# Fitting a nanobody to DNA polymerase subunit beta

This site on DNA polymerase subunit beta poses a problem of mixed chemistry. A helix bearing tryptophan, glycines and leucines lies beside a strand and loops rich in acidic side chains. A binder must cover nonpolar surface while offering partners to any polar groups it strips of water.

Target sequence: MDALPPLIAGKLPEVRALCEKYHVKRLGVFGSVAKGTFDPERSDIDFVVEFDEDPTNTRYGWGGRLLAILSDLENVFGRKVDVVERRAIENPYFHQVLALTERPVYERTRAA

Starting nanobody (VHH): EVQLVESGGGLVQAGGSLRLSCVASGITISHNFLAWYRQPPGNERDWVATIQYSRTDYADSVKGRFTVSRDNAKNTLYLQMNSLEPEDTATYYCWDKNNRIWGQGTLVTVSS

Predicted starting complex, target first:
Amino acid sequence: MDALPPLIAGKLPEVRALCEKYHVKRLGVFGSVAKGTFDPERSDIDFVVEFDEDPTNTRYGWGGRLLAILSDLENVFGRKVDVVERRAIENPYFHQVLALTERPVYERTRAA
Amino acid sequence: EVQLVESGGGLVQAGGSLRLSCVASGITISHNFLAWYRQPPGNERDWVATIQYSRTDYADSVKGRFTVSRDNAKNTLYLQMNSLEPEDTATYYCWDKNNRIWGQGTLVTVSS
Repeated sequence: MDALPPLIAGKLPEVRALCEKYHVKRLGVFGSVAKGTFDPERSDIDFVVEFDEDPTNTRYGWGGRLLAILSDLENVFGRKVDVVERRAIENPYFHQVLALTERPVYERTRAA
Repeated sequence: EVQLVESGGGLVQAGGSLRLSCVASGITISHNFLAWYRQPPGNERDWVATIQYSRTDYADSVKGRFTVSRDNAKNTLYLQMNSLEPEDTATYYCWDKNNRIWGQGTLVTVSS
């Protein structure tokens, strides 16, 4: 499964704008969306996020940013989404799901 | 049955303190992304605080005054609210992001 579903691919400019707004370092999709088993009628879109270590001051910190980008992504896609923070995942099964299914959507480019 | 039940709301004078509780049943919340939200009268629901494991985060309007905590043995989420202001008047809700479940809310009224 090499390409993102048209639903996701058609919204990449909006997703990139949100990632820049919230200082996201990396954003991926995983689960049924990434494997091509996505059910357009029922499936949530599952994102995994990594924020910059030193985000600009906003109304929200790590938790507030996660909840805010979740809400904005729901508005962009017109459906329920879930956003999990990579550094908060401790469940070994969940790490296996990410390793098998995660597809990159956004990665911030920075100087070495 | 899975539910979250808030309690501890009430009427308090400005400058006072309250502690809210959110008891979970039918689920274990020990590793979940948990949050407090509040809905001021006639307004939308606003994020207040989050906790996951030992990590906490707060909206700027409550930093230094509110403390979120969790007692895993009691399966209970807490919000300690100090130095209350009339602007803190709202219905307070707990939320478990992992299970996508809200509590029913508990009303906090801060009089001047």

The structures and binding effects described here, however plausible, are computed rather than measured. Numbering is sequential along each chain and follows no antibody scheme.

Initially, the binder's Phe33, Tyr37, Trp47 and Trp95 gather around target Leu67. Its second binding loop, CDR2, sets Asp57 against the target backbone from Gly61 to Gly64 and pairs Arg55 with target Glu85. In CDR3, Lys97 and Arg100 pair with target Asp82 and Asp44, respectively. Each step modifies the running best, beginning with this design.

## Step 1: F33S and A35R

The binder carrying F33S and A35R is predicted to underperform the starting design. Binder Phe33 covers target Trp62, Gly63, Leu66 and Leu67, whereas serine only grazes target Asp82. Arg35, replacing an alanine that brushes target Leu67, forms a salt bridge with Asp82, and the binder sits differently. The ion pair may not repay the lost nonpolar cover. Neither change is kept.

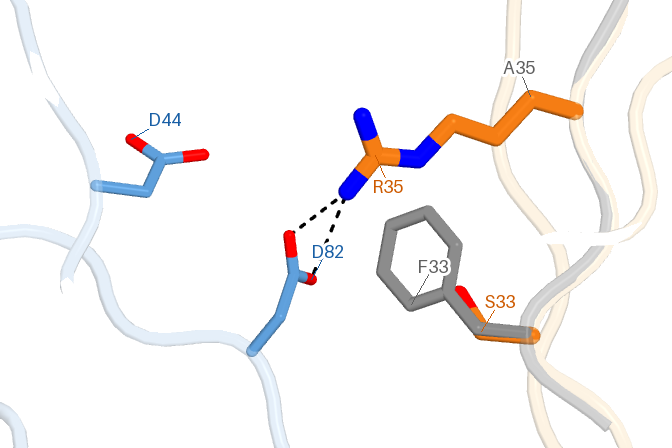
F33S and A35R near target Asp44 and Asp82, with the old binder laid onto the new pose, old side chains gray, new ones orange and target residues blue. The close-ups each come from a single predicted structure, whose polar contacts are dashed; the discussion ignores those that don't recur across predictions.

## Step 2: Y53F

Provided Y53F is present, the binder's hold is expected to tighten. Without its hydroxyl, this CDR2 ring still rests on target Glu90 and also reaches Ala88, while binder His31 gains a hydrogen bond to Glu90. A less polar ring plausibly suits the alanine's methyl group. This becomes the running best.

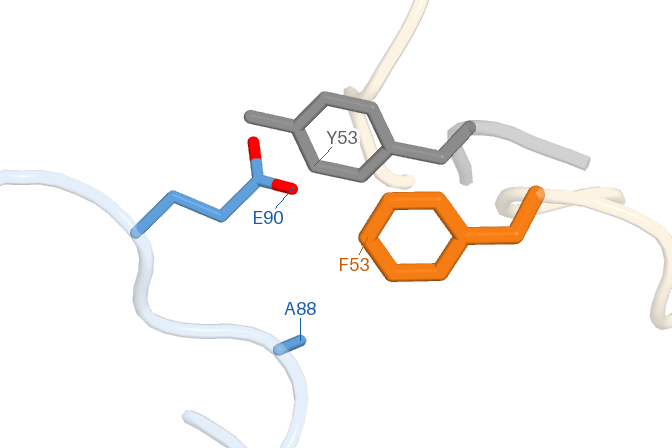
Y53F beside target Ala88 and Glu90.

## Step 3: F33M and F53R

The predicted consequence of F33M and F53R is greatly weakened binding. In CDR1, Met33 touches the same helix residues as phenylalanine. Arg53 trades packing on target Ala88 for a hydrogen bond to its backbone and a salt bridge with Glu90. These reasonable-looking contacts do not explain the loss. Both changes are dropped.

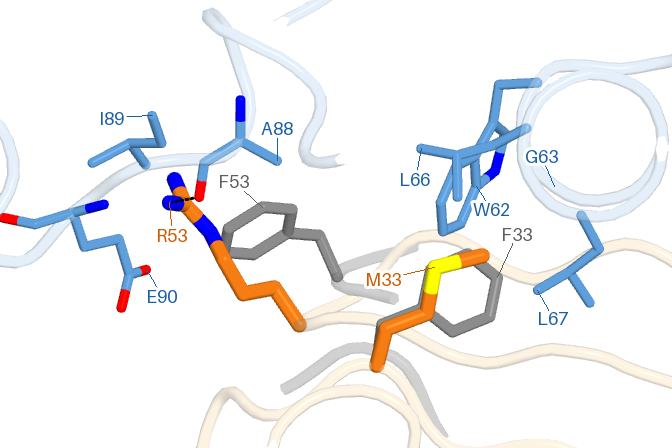
F33M and F53R with target Trp62, Leu66, Leu67, Ala88 and Glu90.

## Step 4: F53V and R100V

With F53V and R100V, the binder is predicted to fall far short of the running best, and it has no reliable placement. Valines replace the ring lying on target Ala88 and Glu90 and the arginine now paired with target Asp82. Lost reach, lost charge or both could be responsible. Neither is retained.

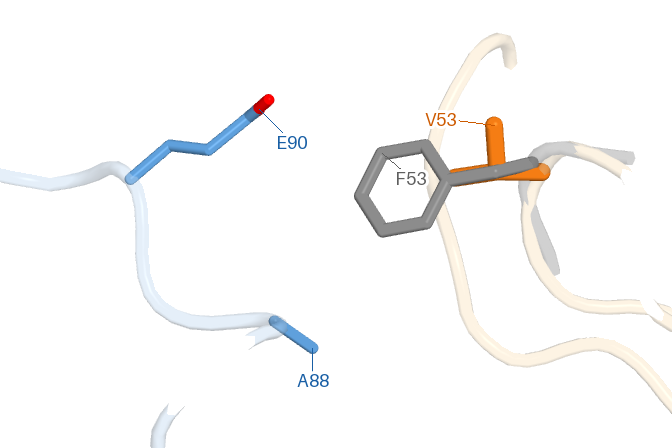
F53V laid onto the earlier pose, near target Ala88 and Glu90.

## Step 5: T50M and D57N

Once T50M and D57N are present, the modelled hold loosens sharply. Binder Thr50 lightly touches the target helix, and Asp57 hydrogen-bonds to the backbone of target Gly63 and Gly64. The variant's position is uncertain, so crowding by methionine and poorer backbone bonding by neutral asparagine remain conjectures. The running best stands.

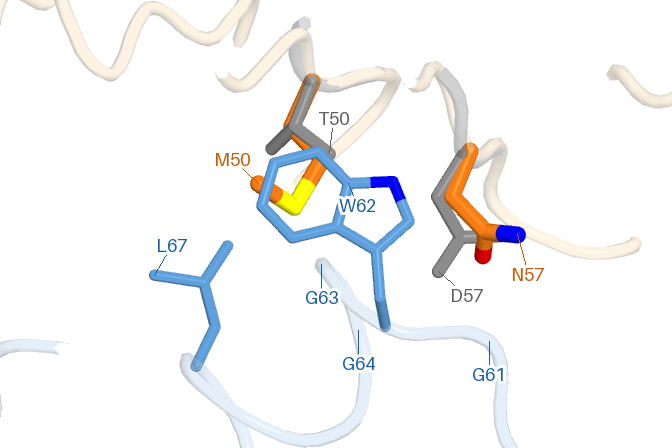
T50M and D57N laid onto the earlier pose, near target Gly61 to Gly64 and Leu67.

## Step 6: T50V and K97M

The computed consequence of T50V and K97M is strengthened binding. Val50, threonine's size but nonpolar, settles against target Trp62, Gly63 and Leu67. Met97 gives up lysine's salt bridge with target Asp82 and hydrogen bond to Val83, and lies against Leu70 and Asp82.

Binder Gln52 gains hydrogen bonds to the target backbone at Val83 and Glu85, although binder His31 and Phe33 lose contacts. Better nonpolar matching may underlie the gain, but neither change can be credited alone. Both carry forward.

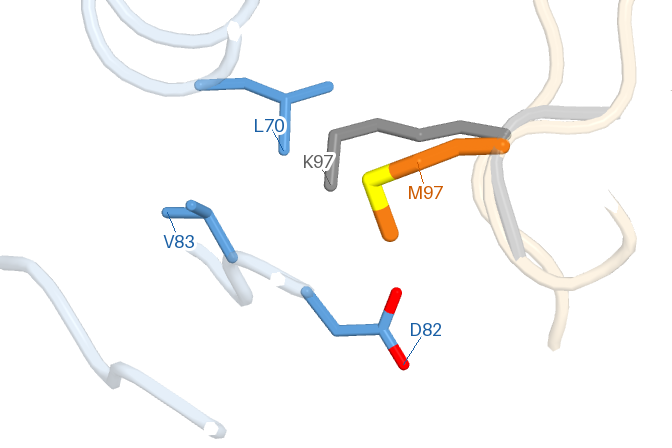
K97M near target Leu70, Asp82 and Val83, with the old binder laid onto the new pose.

## Step 7: F53L and N98M

The binder carrying F53L and N98M is predicted to outperform the running best. Phe53 by now touches target Ala88, Ile89 and Phe94, and leucine keeps the first two. Binder residue 98 bonds to target Lys80 through its own backbone both before and after.

Binder Ser54 gains hydrogen bonds to the backbone of target Ala88, while binder Phe33 shifts from the helix leucines to target Val84. Leucine may let CDR2 seat better, though its effect is not isolated. Both changes join the running best.

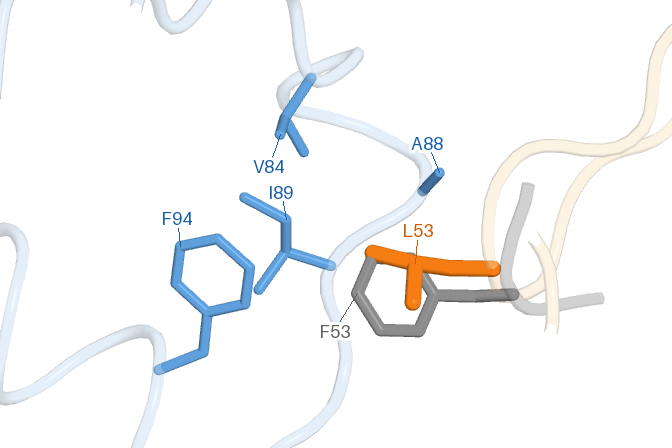
F53L among target Val84, Ala88, Ile89 and Phe94.

## Step 8: R55T and R100H

With R55T and R100H in place, the hold is expected to loosen greatly. Thr55 still touches target Trp62 and Ala88 but loses arginine's salt bridges to target Glu53 and Glu85. His100 exchanges bridges to target Glu74 and Asp82 for hydrogen bonds to Asp44 and Asp82. These acidic patches probably prefer long, positive partners. Both arginines stay.

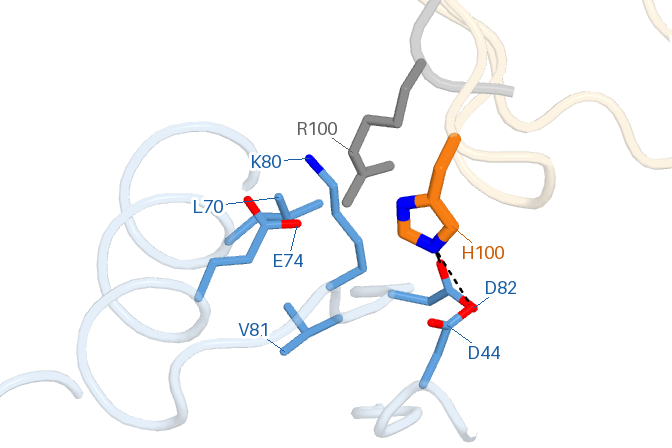
R100H near target Asp44, Glu74, Lys80 and Asp82.

## Step 9: F33I and D57S

The predicted result of F33I and D57S is much weaker binding. Ile33 touches target Leu66 instead of Val84. Ser57 keeps aspartate's hydrogen bond to the backbone of target Gly63 but loses the one to Trp62, and binder Ser54 no longer bonds to target Ala88. A short, neutral serine may engage the helix less well. The pair is discarded.

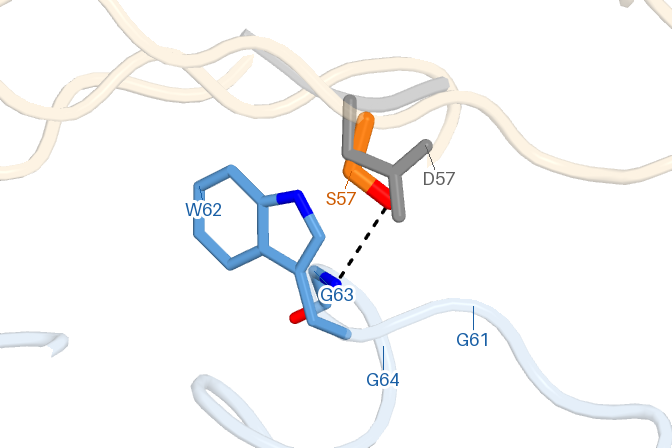
D57S beside target Gly61, Trp62, Gly63 and Gly64.

## Step 10: V50T and S54G

Carrying V50T and S54G, the binder is computed to trail the running best by a wide margin. Thr50 gains a hydrogen bond to the backbone of target Gly63 but leaves Leu67. Gly54 lacks serine's bonds to target Ala88 and makes no lasting contact. A more flexible loop and reduced nonpolar cover could both contribute. Neither change is kept.

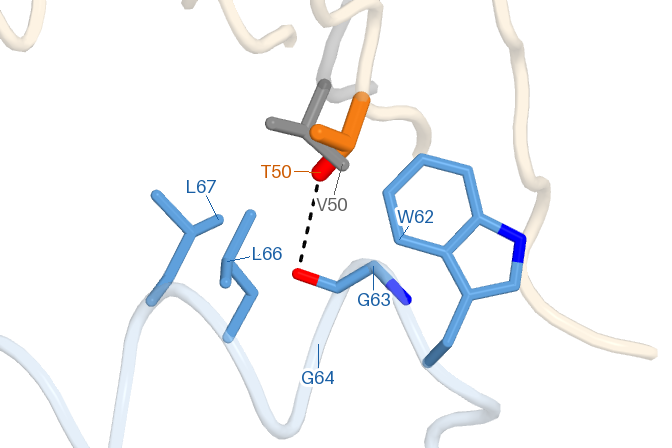
V50T against target Trp62, Gly63 and Leu67.

## Step 11: L53V and S54D

Provided L53V and S54D are present, the predicted hold slackens markedly. Val53 retains target Ala88 but exchanges Ile89 for Glu90. Asp54 loses serine's hydrogen bonds to Ala88 and brings its negative charge close to Glu90, where repulsion is likely. The running best is unchanged.

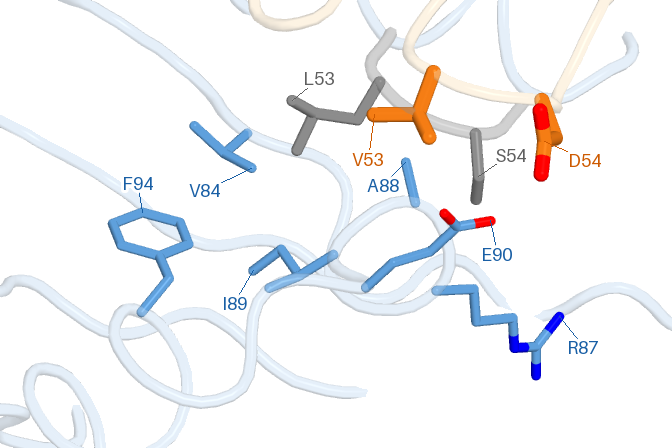
L53V and S54D near target Ala88, Ile89 and Glu90.

## Step 12: D57Y and M97R

The modelled consequence of D57Y and M97R is a large loss of binding. Tyr57 lies on target Trp62 and Gly63 without aspartate's hydrogen bonds. Arg97 keeps target Leu70, loses Leu66, and adds a salt bridge to Glu74 and a hydrogen bond to the Val81 backbone. Any benefit from these additions appears too small to offset the losses. Both changes are rejected.

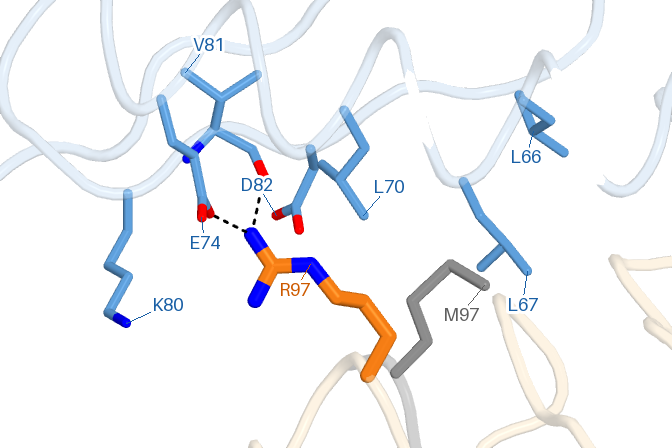
M97R among target Leu66, Leu70, Glu74 and Val81.

## Step 13: D57W

The binder carrying D57W alone is predicted to bind far less well than the running best, and no dependable complex emerges. Aspartate suits the backbone of target Trp62 and Gly63, probably because the start of a helix exposes NH groups to a small acceptor. Bulky tryptophan cannot serve that role. Binder Asp57 stays.

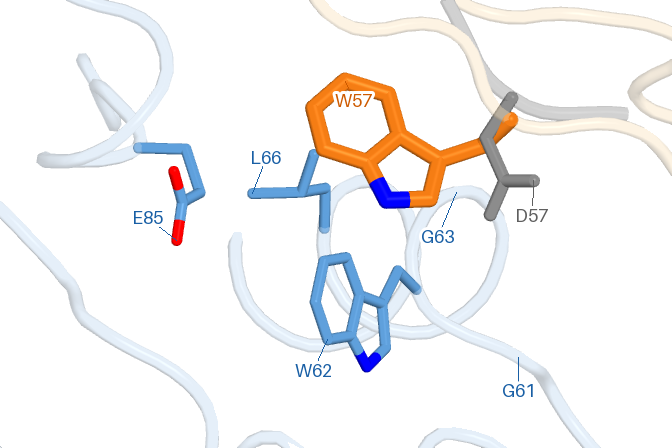
D57W near target Gly61, Trp62, Gly63, Leu66 and Glu85.

## Step 14: Q52R and R55K

Given Q52R and R55K, the hold is expected to weaken severely. Binder Gln52 bonds to the target strand's backbone, and Arg55 bridges target Glu53 and Glu85. The variant cannot be placed with confidence. Arginine may be too large at 52, or lysine may lack the hydrogen-bonding geometry needed at 55 despite its charge. Neither is adopted.

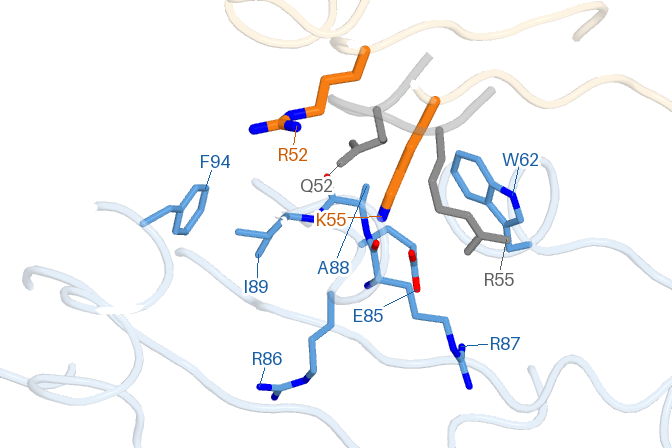
Q52R and R55K laid onto the earlier pose, near target Trp62, Glu85 and Ala88.

## Step 15: S54R

The predicted consequence of S54R is greatly weakened binding. Arg54 forms a salt bridge with target Glu90 but gives up serine's hydrogen bonds to Ala88, and binder Leu53 loses target Ile89. This single change suggests that close backbone pairing matters more here than charge pairing, consistent with the glycine and aspartate variants. Ser54 remains.

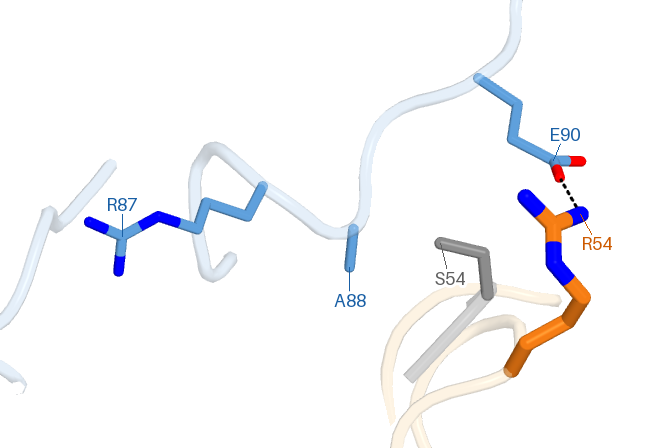
S54R beside target Arg87, Ala88 and Glu90.

## Step 16: V50W and R55H

With V50W and R55H, the binder is predicted to lag far behind the running best, and its orientation is unresolved. Tryptophan may overfill valine's space against target Trp62, Gly63 and Leu67, while the shorter, mostly neutral histidine is unlikely to replace arginine's salt bridges. Both are set aside.

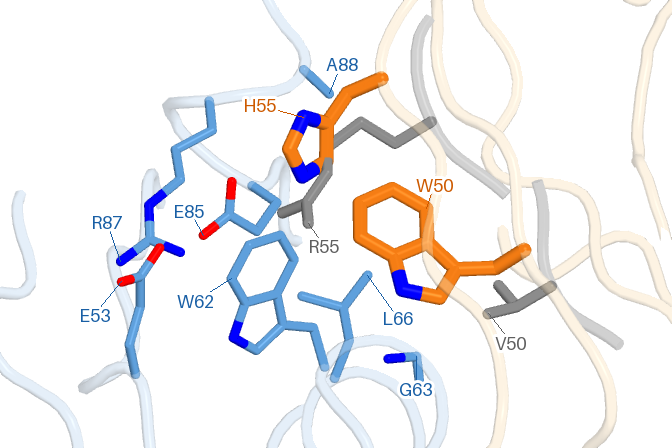
V50W and R55H near target Glu53, Trp62, Gly63 and Glu85.

## Step 17: R55G and D57V

When R55G and D57V are present, the computed hold loosens drastically, leaving no trustworthy bound arrangement. Glycine has no side chain to reach target Glu53 and Glu85, and valine's cannot hydrogen-bond to the helix backbone. CDR2 presumably loses polar anchoring at both places. The running best stands.

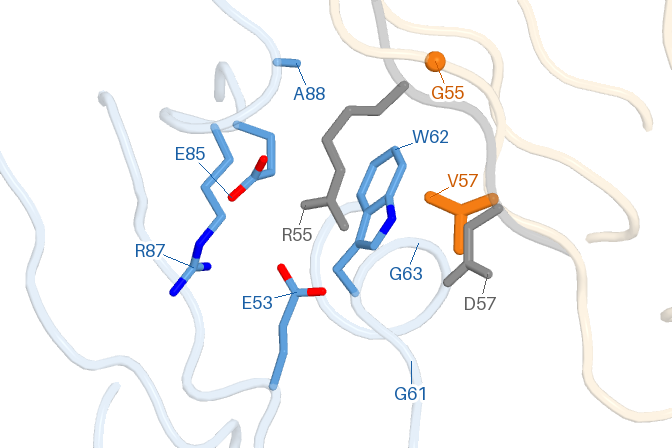
R55G and D57V laid onto the earlier pose, near target Glu53, Trp62, Gly63 and Glu85.

## Step 18: L53E and R100Y

The expected consequence of L53E and R100Y is much weaker binding. The binder's new glutamate keeps leucine's contacts with target Ala88 and Ile89 but approaches the like-charged Glu90. Tyr100 rests on target Lys80 without arginine's salt bridges or its hydrogen bond to Val81. Both changes plausibly worsen the charge match, and neither is kept.

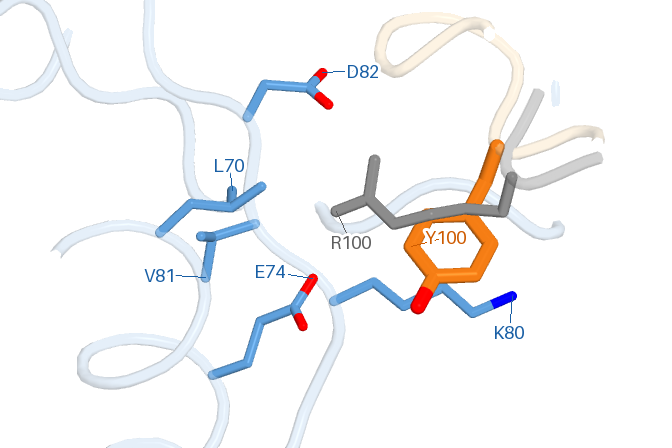
R100Y near target Glu74, Lys80, Val81 and Asp82.

## Step 19: D57Y and R100L

The binder carrying D57Y and R100L is predicted to underperform the running best severely, and where it would sit is unclear. It lacks both the carboxylate that meets the helix backbone and the positive charge that pairs with target Glu74 and Asp82, so CDR2 and CDR3 may each lose an anchor. Both changes are dropped.

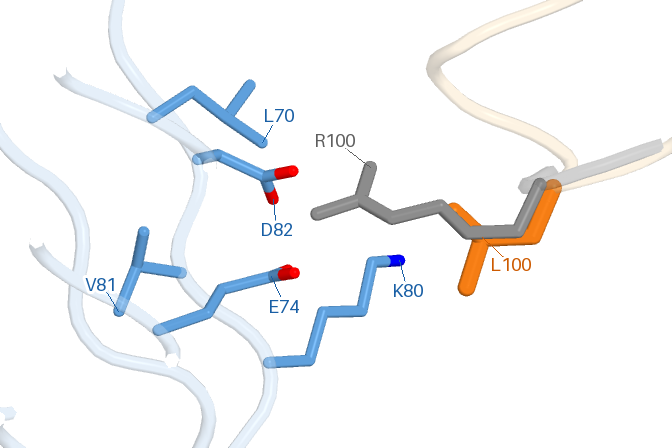
R100L laid onto the earlier pose, near target Glu74, Lys80 and Asp82.

## What this target wants from a binder

The overall best comes from step 7. It differs from the start by T50V, Y53L, K97M and N98M, and is predicted to bind far better, through a confidently modelled interface.

Final sequence: EVQLVESGGGLVQAGGSLRLSCVASGITISHNFLAWYRQPPGNERDWVAVIQLSRTDYADSVKGRFTVSRDNAKNTLYLQMNSLEPEDTATYYCWDMMNRIWGQGTLVTVSS

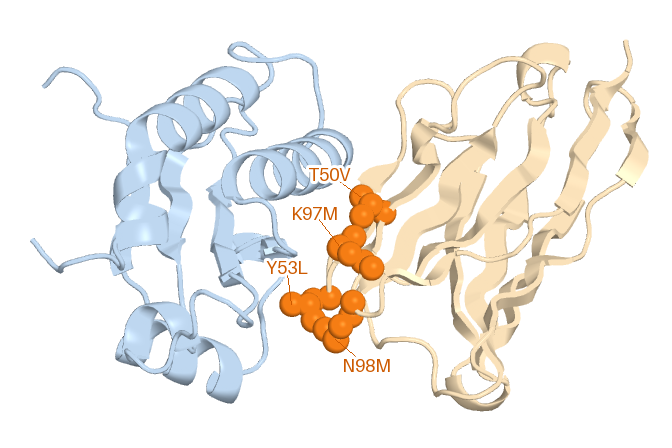
The whole final complex, with the target pale blue, the binder pale orange and side chains that differ from the start as orange spheres.

The predictions favor a CDR2 that hydrogen-bonds to the target's backbone: binder Asp57 at target Trp62 and Gly63, Gln52 at Val83 and Glu85, and Ser54 at Ala88. The case is clearest for Asp57 and Ser54, each of which is replaced on its own.

They also favor medium-sized nonpolar side chains, with binder Val50 and Met97 on the target helix and Leu53 on target Ala88 and Ile89, supported by binder Phe33 and Trp47. Binder Arg55 and Arg100 answer the target's acidic patches, while Met98 makes its contact through the backbone. These preferences rest largely on paired changes and are less firmly assigned.

The predictions argue against bulk at binder positions 50 and 57, acids at 53 and 54 near target Glu90, and loss of either arginine. They also warn against accepting a new salt bridge at the cost of established packing or hydrogen bonds to the target's backbone.